# Fitting a nanobody to the strands of a DUF4783 domain

The site on this DUF4783 domain-containing protein, from a Crocinitomicaceae bacterium, poses a problem of mixed chemistry. Its strands display aromatic and aliphatic side chains right beside acids and bases. A binder has to cover greasy surface while accommodating polar groups that are otherwise comfortable in water.

The target sequence: MKFLFTLFFIFPLFLKSDFPYEKIKQAFELNDSKKIALMCKDKVLINIMGKENVYSQSQANLVLKDFFKRKPGSSFKFFFKGQDTVKKTKQLPDGSFAIGNYKSKNSEFRVTIHLKKMSNEFKIESLIIELS

The starting binder, a 121-residue nanobody: QVQLVESGGGLVQAGGSLRLSCAASGFSLLNSDVWWYRQAPGKEREWVAAIRVALNIKWYADSVKGRFTISRDNAKNTVYLQMNSLKPEDTAVYYCNVKKFLKGPEYNMYWGQGTQVTVSA

Backbone model:
């Protein structure tokens, strides 16, 4: 009688590496400036209430931390998602353009995010927060 | 009576330039995003460039960065796409799309009819 080998398949459930919409949503809901900054490219364009600069990740954390300190909230919803061209293959697009609504007490903000593919992940190339 | 009118398409040799216009009437572009899309025969529509008009913030697809420039003229309620160093693979119908922002998460969306760009080798 032969030993039956237990084949242990680690199926990496393809977490289809979709754009990180849920992670971004959760970070805004938790006012987690560090998590957002870590999702940014090394140089990220950020415009908050008309003030625009290109920041490092650490600078992005500081400006977003200040924003959340002034405008705390717990509600964020994406209402538009656009993706860069997808060839006839089923590969993910090279980027995504997404717009969400962030609520802070009596204020609502339009948050615009452009994501770009970087090797194995998607990073925030630009982030805009404006009063809506 | 809302209209978007694209113009400026045509036939050009590789290496040449064209400037496309997207002129809006019946509403202001100021609280809008204006997008340029293109679609070549037998291919899916692809995004090319975008501008957040009020903030003059611009985005480009990687395939056109450094060759194409999007701009605005608020007095003419018009957005332009300057296309330089054109290649045969830029041949497509170019469409203007406008997202006119309203309150909160609401917006209206408008499409132009398109303008043909043909780049010969």
């Amino acid at each position: 009688m032969k030993f039956l080998f237990t084949l242990f398949f680690i199926f990496p459930l393809f977490l289809k590496s979709d754009f990180p919409y849920e992670k971004i949503k959760q970070a805004f809901e938790l006012n987690d400036s560090k998590k957002i900054a870590l999702m940014c490219k090394d140089k990220v364009l950020i415009n908050i209430m008309g003030k625009e600069n290109v920041y490092s990740q650490s600078q992005a954390n500081l400006v977003l931390k200040d924003f959340f300190k002034r405008k705390p909230g717990s509600s964020f919803k994406f209402f538009f998602k656009g993706q860069d061209t997808v060839k006839k293959t089923k590969q993910l697009p090279d980027g995504s353009f997404a717009i969400g609504n962030y609520k802070s007490k009596n204020s609502e903000f339009r948050v615009t995010i452009h994501l770009k593919k970087m090797s194995n992940e998607f990073k925030i190339e630009s982030l805009i927060i404006e009063l809506s | 009576q809302v209209q978007l009118v694209e113009s400026g398409g045509g036939l050009v040799q590789a290496g040449g330039s064209l400037r496309l216009s997207c002129a809006a009437s019946g509403f202001s572009l100021l609280n809008s995003d204006v997008w340029w899309y293109r679609q070549a025969p037998g291919k899916e529509r692809e995004w090319v460039a975008a501008i957040r008009v009020a903030l003059n913030i611009k985005w480009y697809a990687d395939s056109v960065k450094g060759r194409f420039t999007i701009s605005r003229d608020n007095a003419k309620n018009t957005v332009y796409l300057q296309m330089n160093s054109l290649k045969p693979e830029d041949t497509a119908v170019y469409y203007c799309n406008v997202k006119k922002f309203l309150k909160g998460p609401e917006y209206n969306m408008y499409w132009g009819q398109g303008t043909q760009v043909t780049v010969s080798a």

None of these binders has been made or tested, so every structure and binding effect is a prediction. Numbering runs sequentially along each chain rather than following an antibody scheme. Each variant is compared with the parent sequence, the best design up to that point.

## 1. W59F

Quick pass on W59F: it seems to hurt predicted binding. In CDR2, Trp59 lies against the target's Phe97, His114 and Ile128 and hydrogen-bonds to Ser126. Phenylalanine, smaller and lacking the ring NH, loses Ile128 and the hydrogen bond, which probably explains the decline. Trp59 stays.

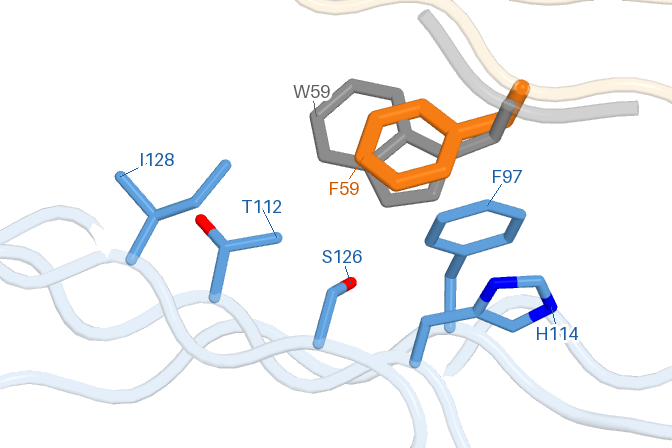
W59F, with the old side chain in gray, the new one in orange, and target residues including Phe97, His114, Ser126 and Ile128 in blue. In every panel, a dashed line is a polar contact in that particular model; the text goes by what most predictions agree on, which may be fewer bonds.

## 2. K58T

Introducing K58T leaves predicted affinity about unchanged. Neither side chain at this CDR2 position keeps a lasting contact with the target, and the parent sequence stands.

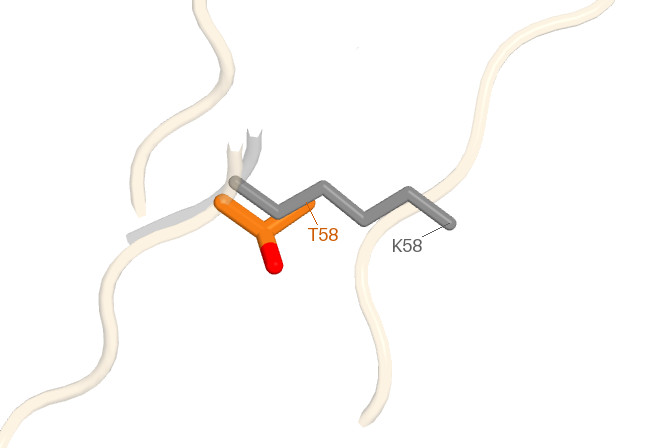
K58T, with no target residue near enough to draw.

## 3. R52P

When R52P enters the parent sequence, modelled binding declines sharply. Arg52 in CDR2 forms a salt bridge with the target's Glu130 and a hydrogen bond to Thr112, despite sitting near its positive Arg110. The variant cannot be placed reliably on the target and is dropped. Proline offers neither interaction and may also distort the loop.

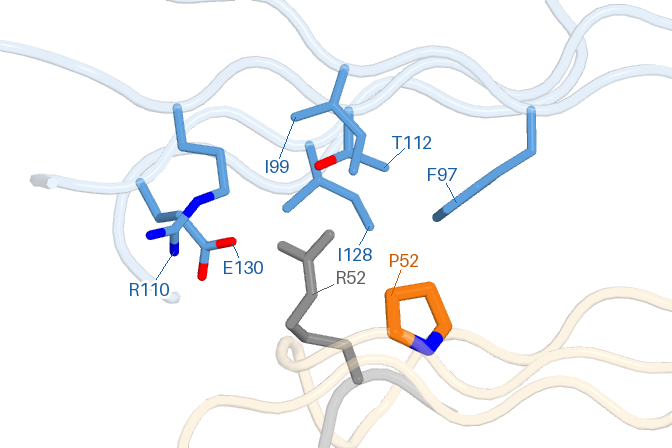
R52P near the target's Arg110, Thr112 and Glu130.

## 4. R52Y, K58T, K99L, K100E

A quick look at R52Y, K58T, K99L and K100E: together they seem to help predicted binding. The pose shifts, and Tyr52 hydrogen-bonds to the target's Arg110 and Glu130 while resting on Thr112 and Ile128, plausibly relieving the repulsion between arginines.

In CDR3, Leu99 replaces a charged side chain with a greasy one against the target's Phe80. Binder positions 58 and 100 make no stable contact before or after. No single swap can take the credit, and all four carry forward.

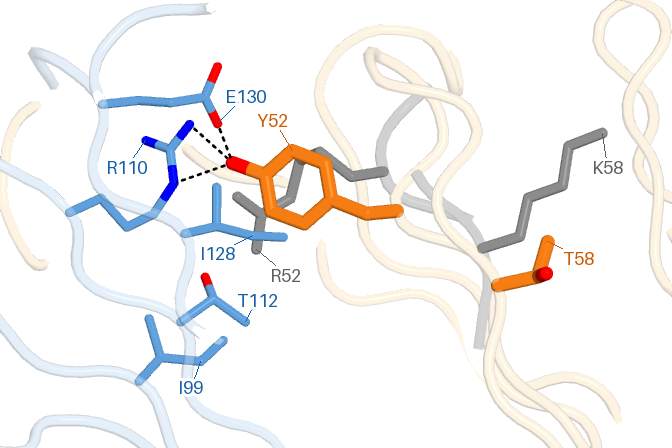
R52Y and K58T, with target residues including Arg110, Thr112, Ile128 and Glu130.

## 5. A54R

Introducing A54R increases predicted affinity. Ala54 in CDR2 has no lasting target contact, whereas arginine reaches the target's Glu130 to form a salt bridge, the likely source of the gain. The binder's Leu55 also settles against that glutamate, and its Trp59 regains the target's Phe97. Arg54 joins the parent sequence.

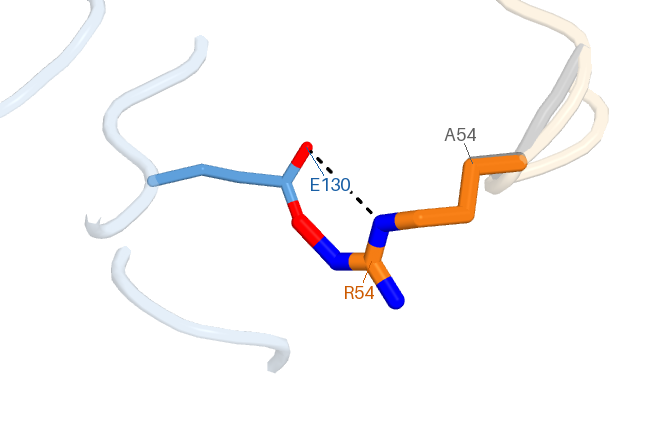
A54R beside the target's Glu130.

## 6. Y52F, L55F, L99F, Y107L

With Y52F, L55F, L99F and Y107L in CDR2 and CDR3, computed binding falls steeply. Without a hydroxyl, Phe52 loses the hydrogen bonds to the target's Arg110 and Glu130, while Leu107 gives up the target's Phe79. The binder's Phe55 and Phe99 find new packing in a shifted pose. The lost bonds are plausible culprits, though untested on their own, and the set is discarded.

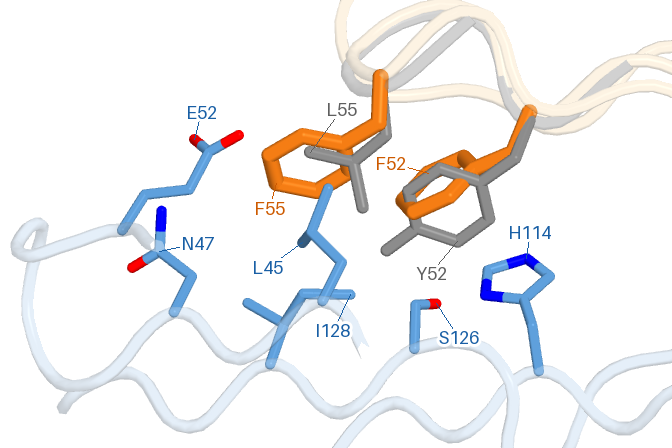
Y52F and L55F near the target's Asn47 and Ile128, with the old binder overlaid on the new pose.

## 7. F101V

Quick pass on F101V: it seems to hurt predicted binding badly. Phe101 in CDR3 covers the target's Ile99 and Arg110. Valine keeps Arg110 and picks up Phe79 but loses Ile99, and contacts in CDR2 slip too. The ring's reach appears to matter, so Phe101 remains.

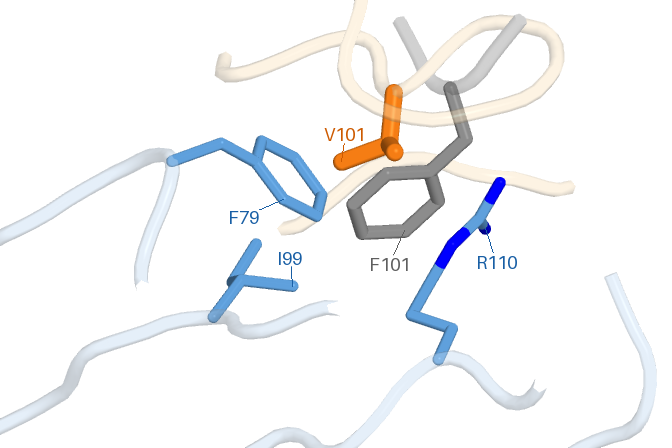
F101V among the target's Phe79, Ile99 and Arg110.

## 8. W35Y, R54Y, L55I, G104V

Introducing W35Y, R54Y, L55I and G104V greatly decreases predicted affinity. In CDR1, Tyr35 holds the target's Phe97 but loses Phe80. The target's Glu130 loses its salt bridge, its packing with binder position 55 and its hydrogen bond from Tyr52. These losses apparently outweigh the fuller contact that Val104 in CDR3 makes with the target's Phe79, Asn101 and Ser132. Nothing carries forward.

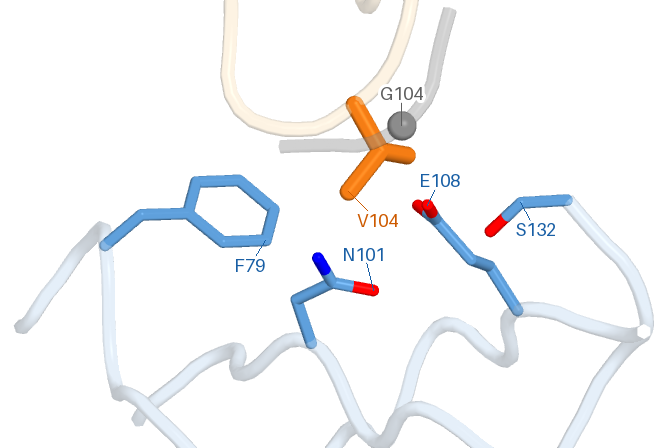
G104V near the target's Phe79, Asn101, Glu108 and Ser132.

## 9. L99S, F101L, P105T, Y107F

When L99S, F101L, P105T and Y107F go into CDR3, modelled binding drops sharply. The parent residues cover a largely greasy target patch including Phe79, Phe80 and Ile99. Smaller or more polar replacements may cover it poorly, but there is no trustworthy pose to check. The parent sequence is retained.

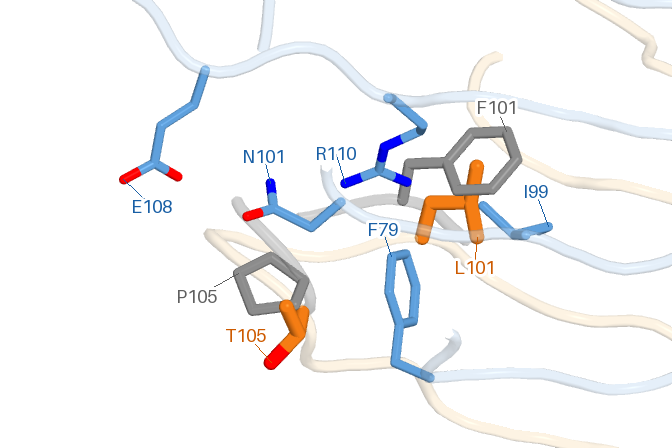
P105T and F101L near the target's Phe79, Ile99, Asn101 and Arg110.

## 10. D33F, L55S, G104S, Y107D

A quick look at D33F, L55S, G104S and Y107D: predicted binding seems to suffer heavily. Phe33 in CDR1 gains packing on the target's Phe97 and Thr112, and Ser55 hydrogen-bonds to the target's Glu130. In CDR3, however, Ser104 and Asp107 make no lasting contact. Removing tyrosine's ring from the target's Phe79 and Phe80 is one likely cost. The set is dropped.

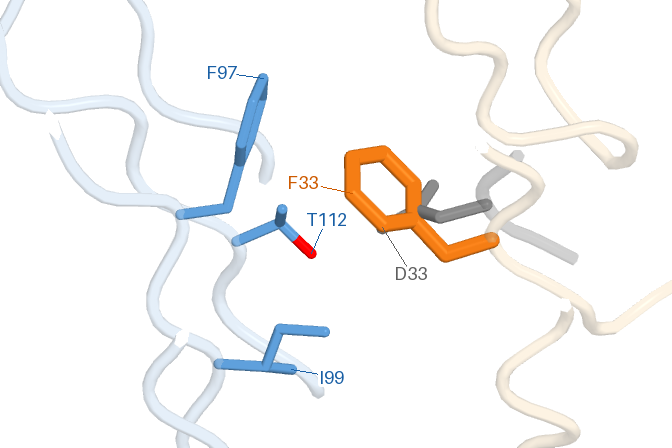
D33F beside the target's Phe97, Ile99 and Thr112.

## 11. I57L

Introducing I57L lowers computed affinity by a wide margin. Ile57 in CDR2 touches the target's Leu45 and Ile128, while leucine keeps only Ile128. The binder's Leu55 also leaves the target's Glu130. Since the two side chains are isomers, branching probably governs the fit. Ile57 stays.

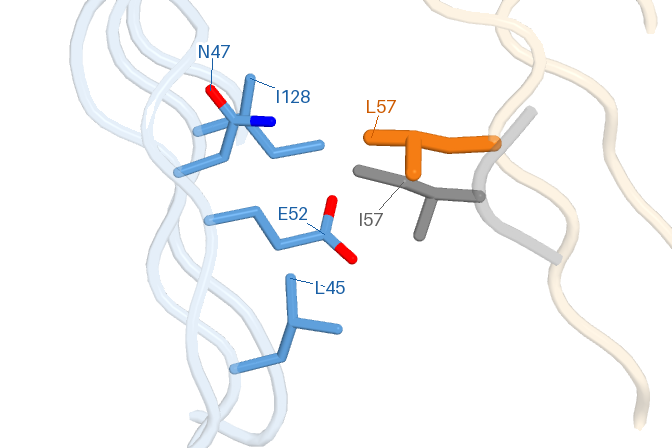
I57L near the target's Leu45, Asn47, Glu52 and Ile128.

## 12. L55D

With L55D in the parent sequence, predicted binding declines steeply. Leu55 in CDR2 leans on the target's Glu130, so aspartate would put one acid against another. Repulsion is a reasonable inference, although no dependable pose emerges. Leu55 is kept.

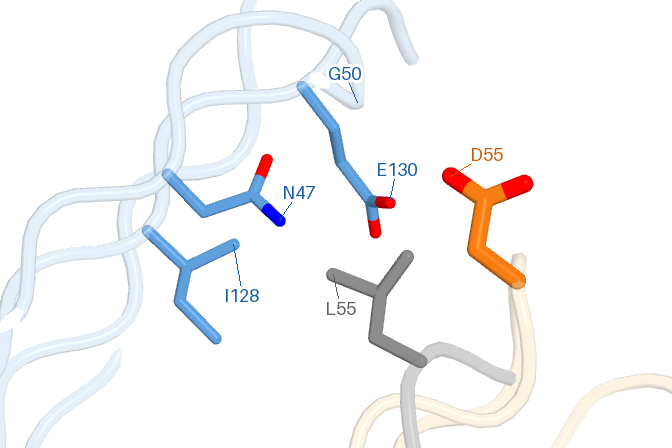
L55D near the target's Asn47, Ile128 and Glu130.

## 13. R54N

Quick pass on R54N: it seems to hurt modelled binding severely. Short, neutral asparagine only grazes the target's Asn47 and Glu130. The salt bridge disappears, as do the hydrogen bonds from the binder's Tyr52 to the target's Arg110 and Glu130. Arg54 may therefore help position its CDR2 neighbor, and it stays.

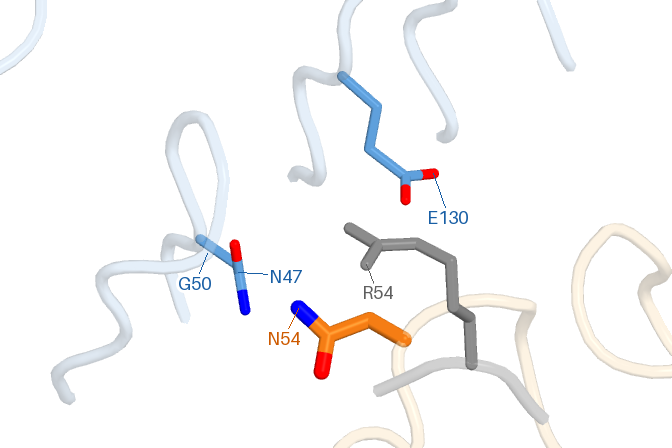
R54N near the target's Asn47, Gly50 and Glu130.

## 14. D33I

Introducing D33I raises predicted affinity. Both side chains at this CDR1 position merely brush the target's Ile99 and Thr112, so direct contacts do not explain the gain. Removing a charge beside greasy surface may help. Elsewhere, the binder's Leu99 gains the target's Ile99, while framework Tyr37 loses a hydrogen bond to the target's Thr85. Ile33 carries forward.

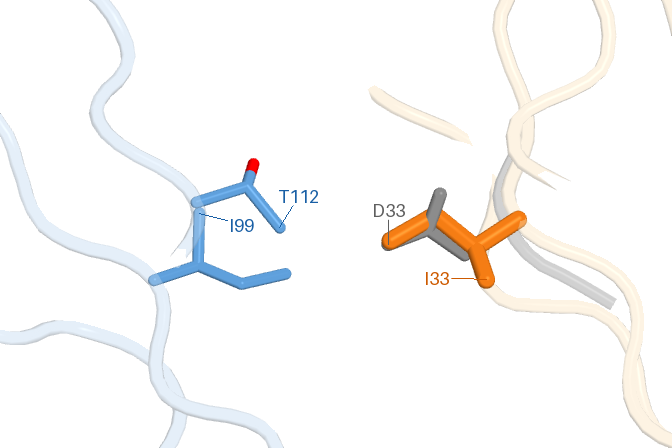
D33I beside the target's Ile99 and Thr112.

## 15. P105S

When P105S enters the parent sequence, computed binding holds about steady. Pro105 in CDR3 contacts the target's Phe79 and Asn101. Serine keeps only Phe79, suggesting that the other contact contributes little. The swap is not adopted.

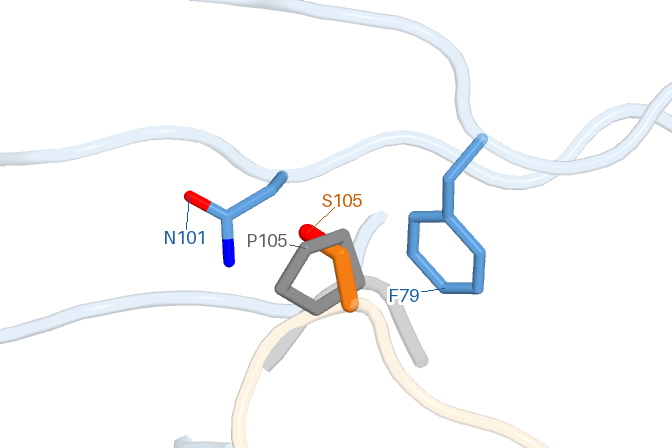
P105S beside the target's Phe79 and Asn101.

## 16. Y107F

A quick look at Y107F: it seems neutral for predicted binding. Either CDR3 ring sits against the target's Phe79 and Phe80, so the hydroxyl looks dispensable here. The parent sequence keeps Tyr107.

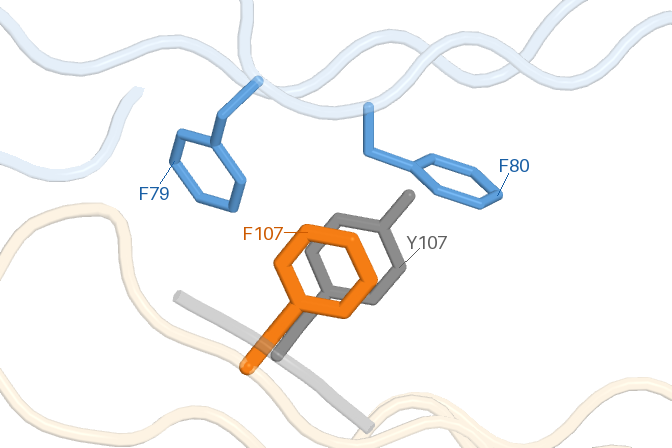
Y107F beside the target's Phe79 and Phe80.

## 17. R54I, L55F, N97L, L99G

Introducing R54I, L55F, N97L and L99G sharply reduces predicted affinity. In CDR2, Ile54 forfeits the salt bridge to the target's Glu130. In CDR3, Gly99 has no side chain to offer the target's Phe80 and Ile99. New packing by Phe55 on the target's Ile128 and by Leu97 on its Thr85 apparently cannot compensate. None of the swaps is kept.

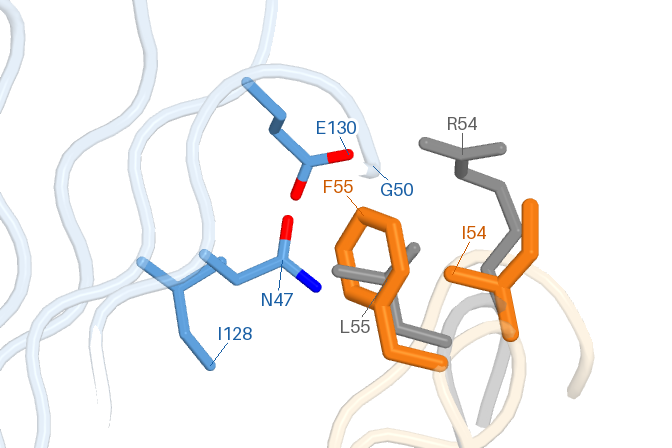
L55F and R54I near the target's Asn47, Ile128 and Glu130.

## The best design

Variant 14 is the best overall, with far better predicted binding than the start and a confidently modelled interface. It carries D33I, R52Y, A54R, K58T, K99L and K100E.

Its sequence: QVQLVESGGGLVQAGGSLRLSCAASGFSLLNSIVWWYRQAPGKEREWVAAIYVRLNITWYADSVKGRFTISRDNAKNTVYLQMNSLKPEDTAVYYCNVLEFLKGPEYNMYWGQGTQVTVSA

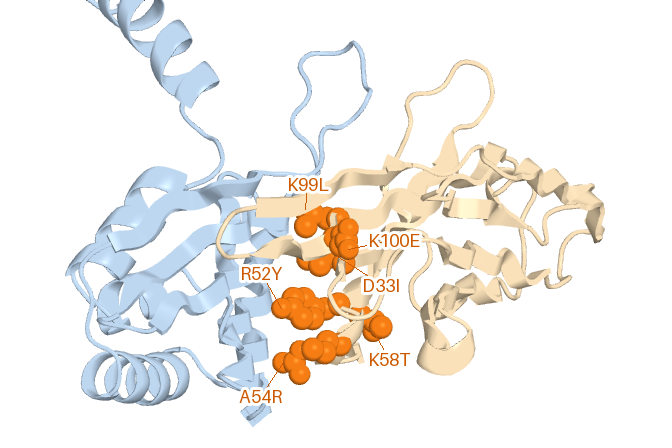
The final complex, with the target in pale blue, the binder in pale orange, and side chains that differ from the start as orange spheres.

## What this target wants

The predictions favor a CDR2 organized around the target's Glu130, with arginine at 54 for a salt bridge, tyrosine at 52 for hydrogen bonding and leucine at 55 for packing. The evidence for arginine is direct, while tyrosine's benefit is inferred from combined swaps. Nearby, the binder's Ile57 and Trp59 fit around the target's Ile128, and even conservative replacements fare worse.

Over the target's Phe79, Phe80, Phe97 and Ile99, the models favor hydrophobic cover from the binder's Trp35, Leu99, Phe101 and a ring at 107, with Phe101 the best supported. Isoleucine is preferred to aspartate at binder position 33, while 58 tolerates lysine or threonine and 105 accepts serine.

In the binder, the predictions argue against proline at 52, an acid at 55, losing the charge at 54, and shrinking the CDR3 side chains at 99, 101 and 107.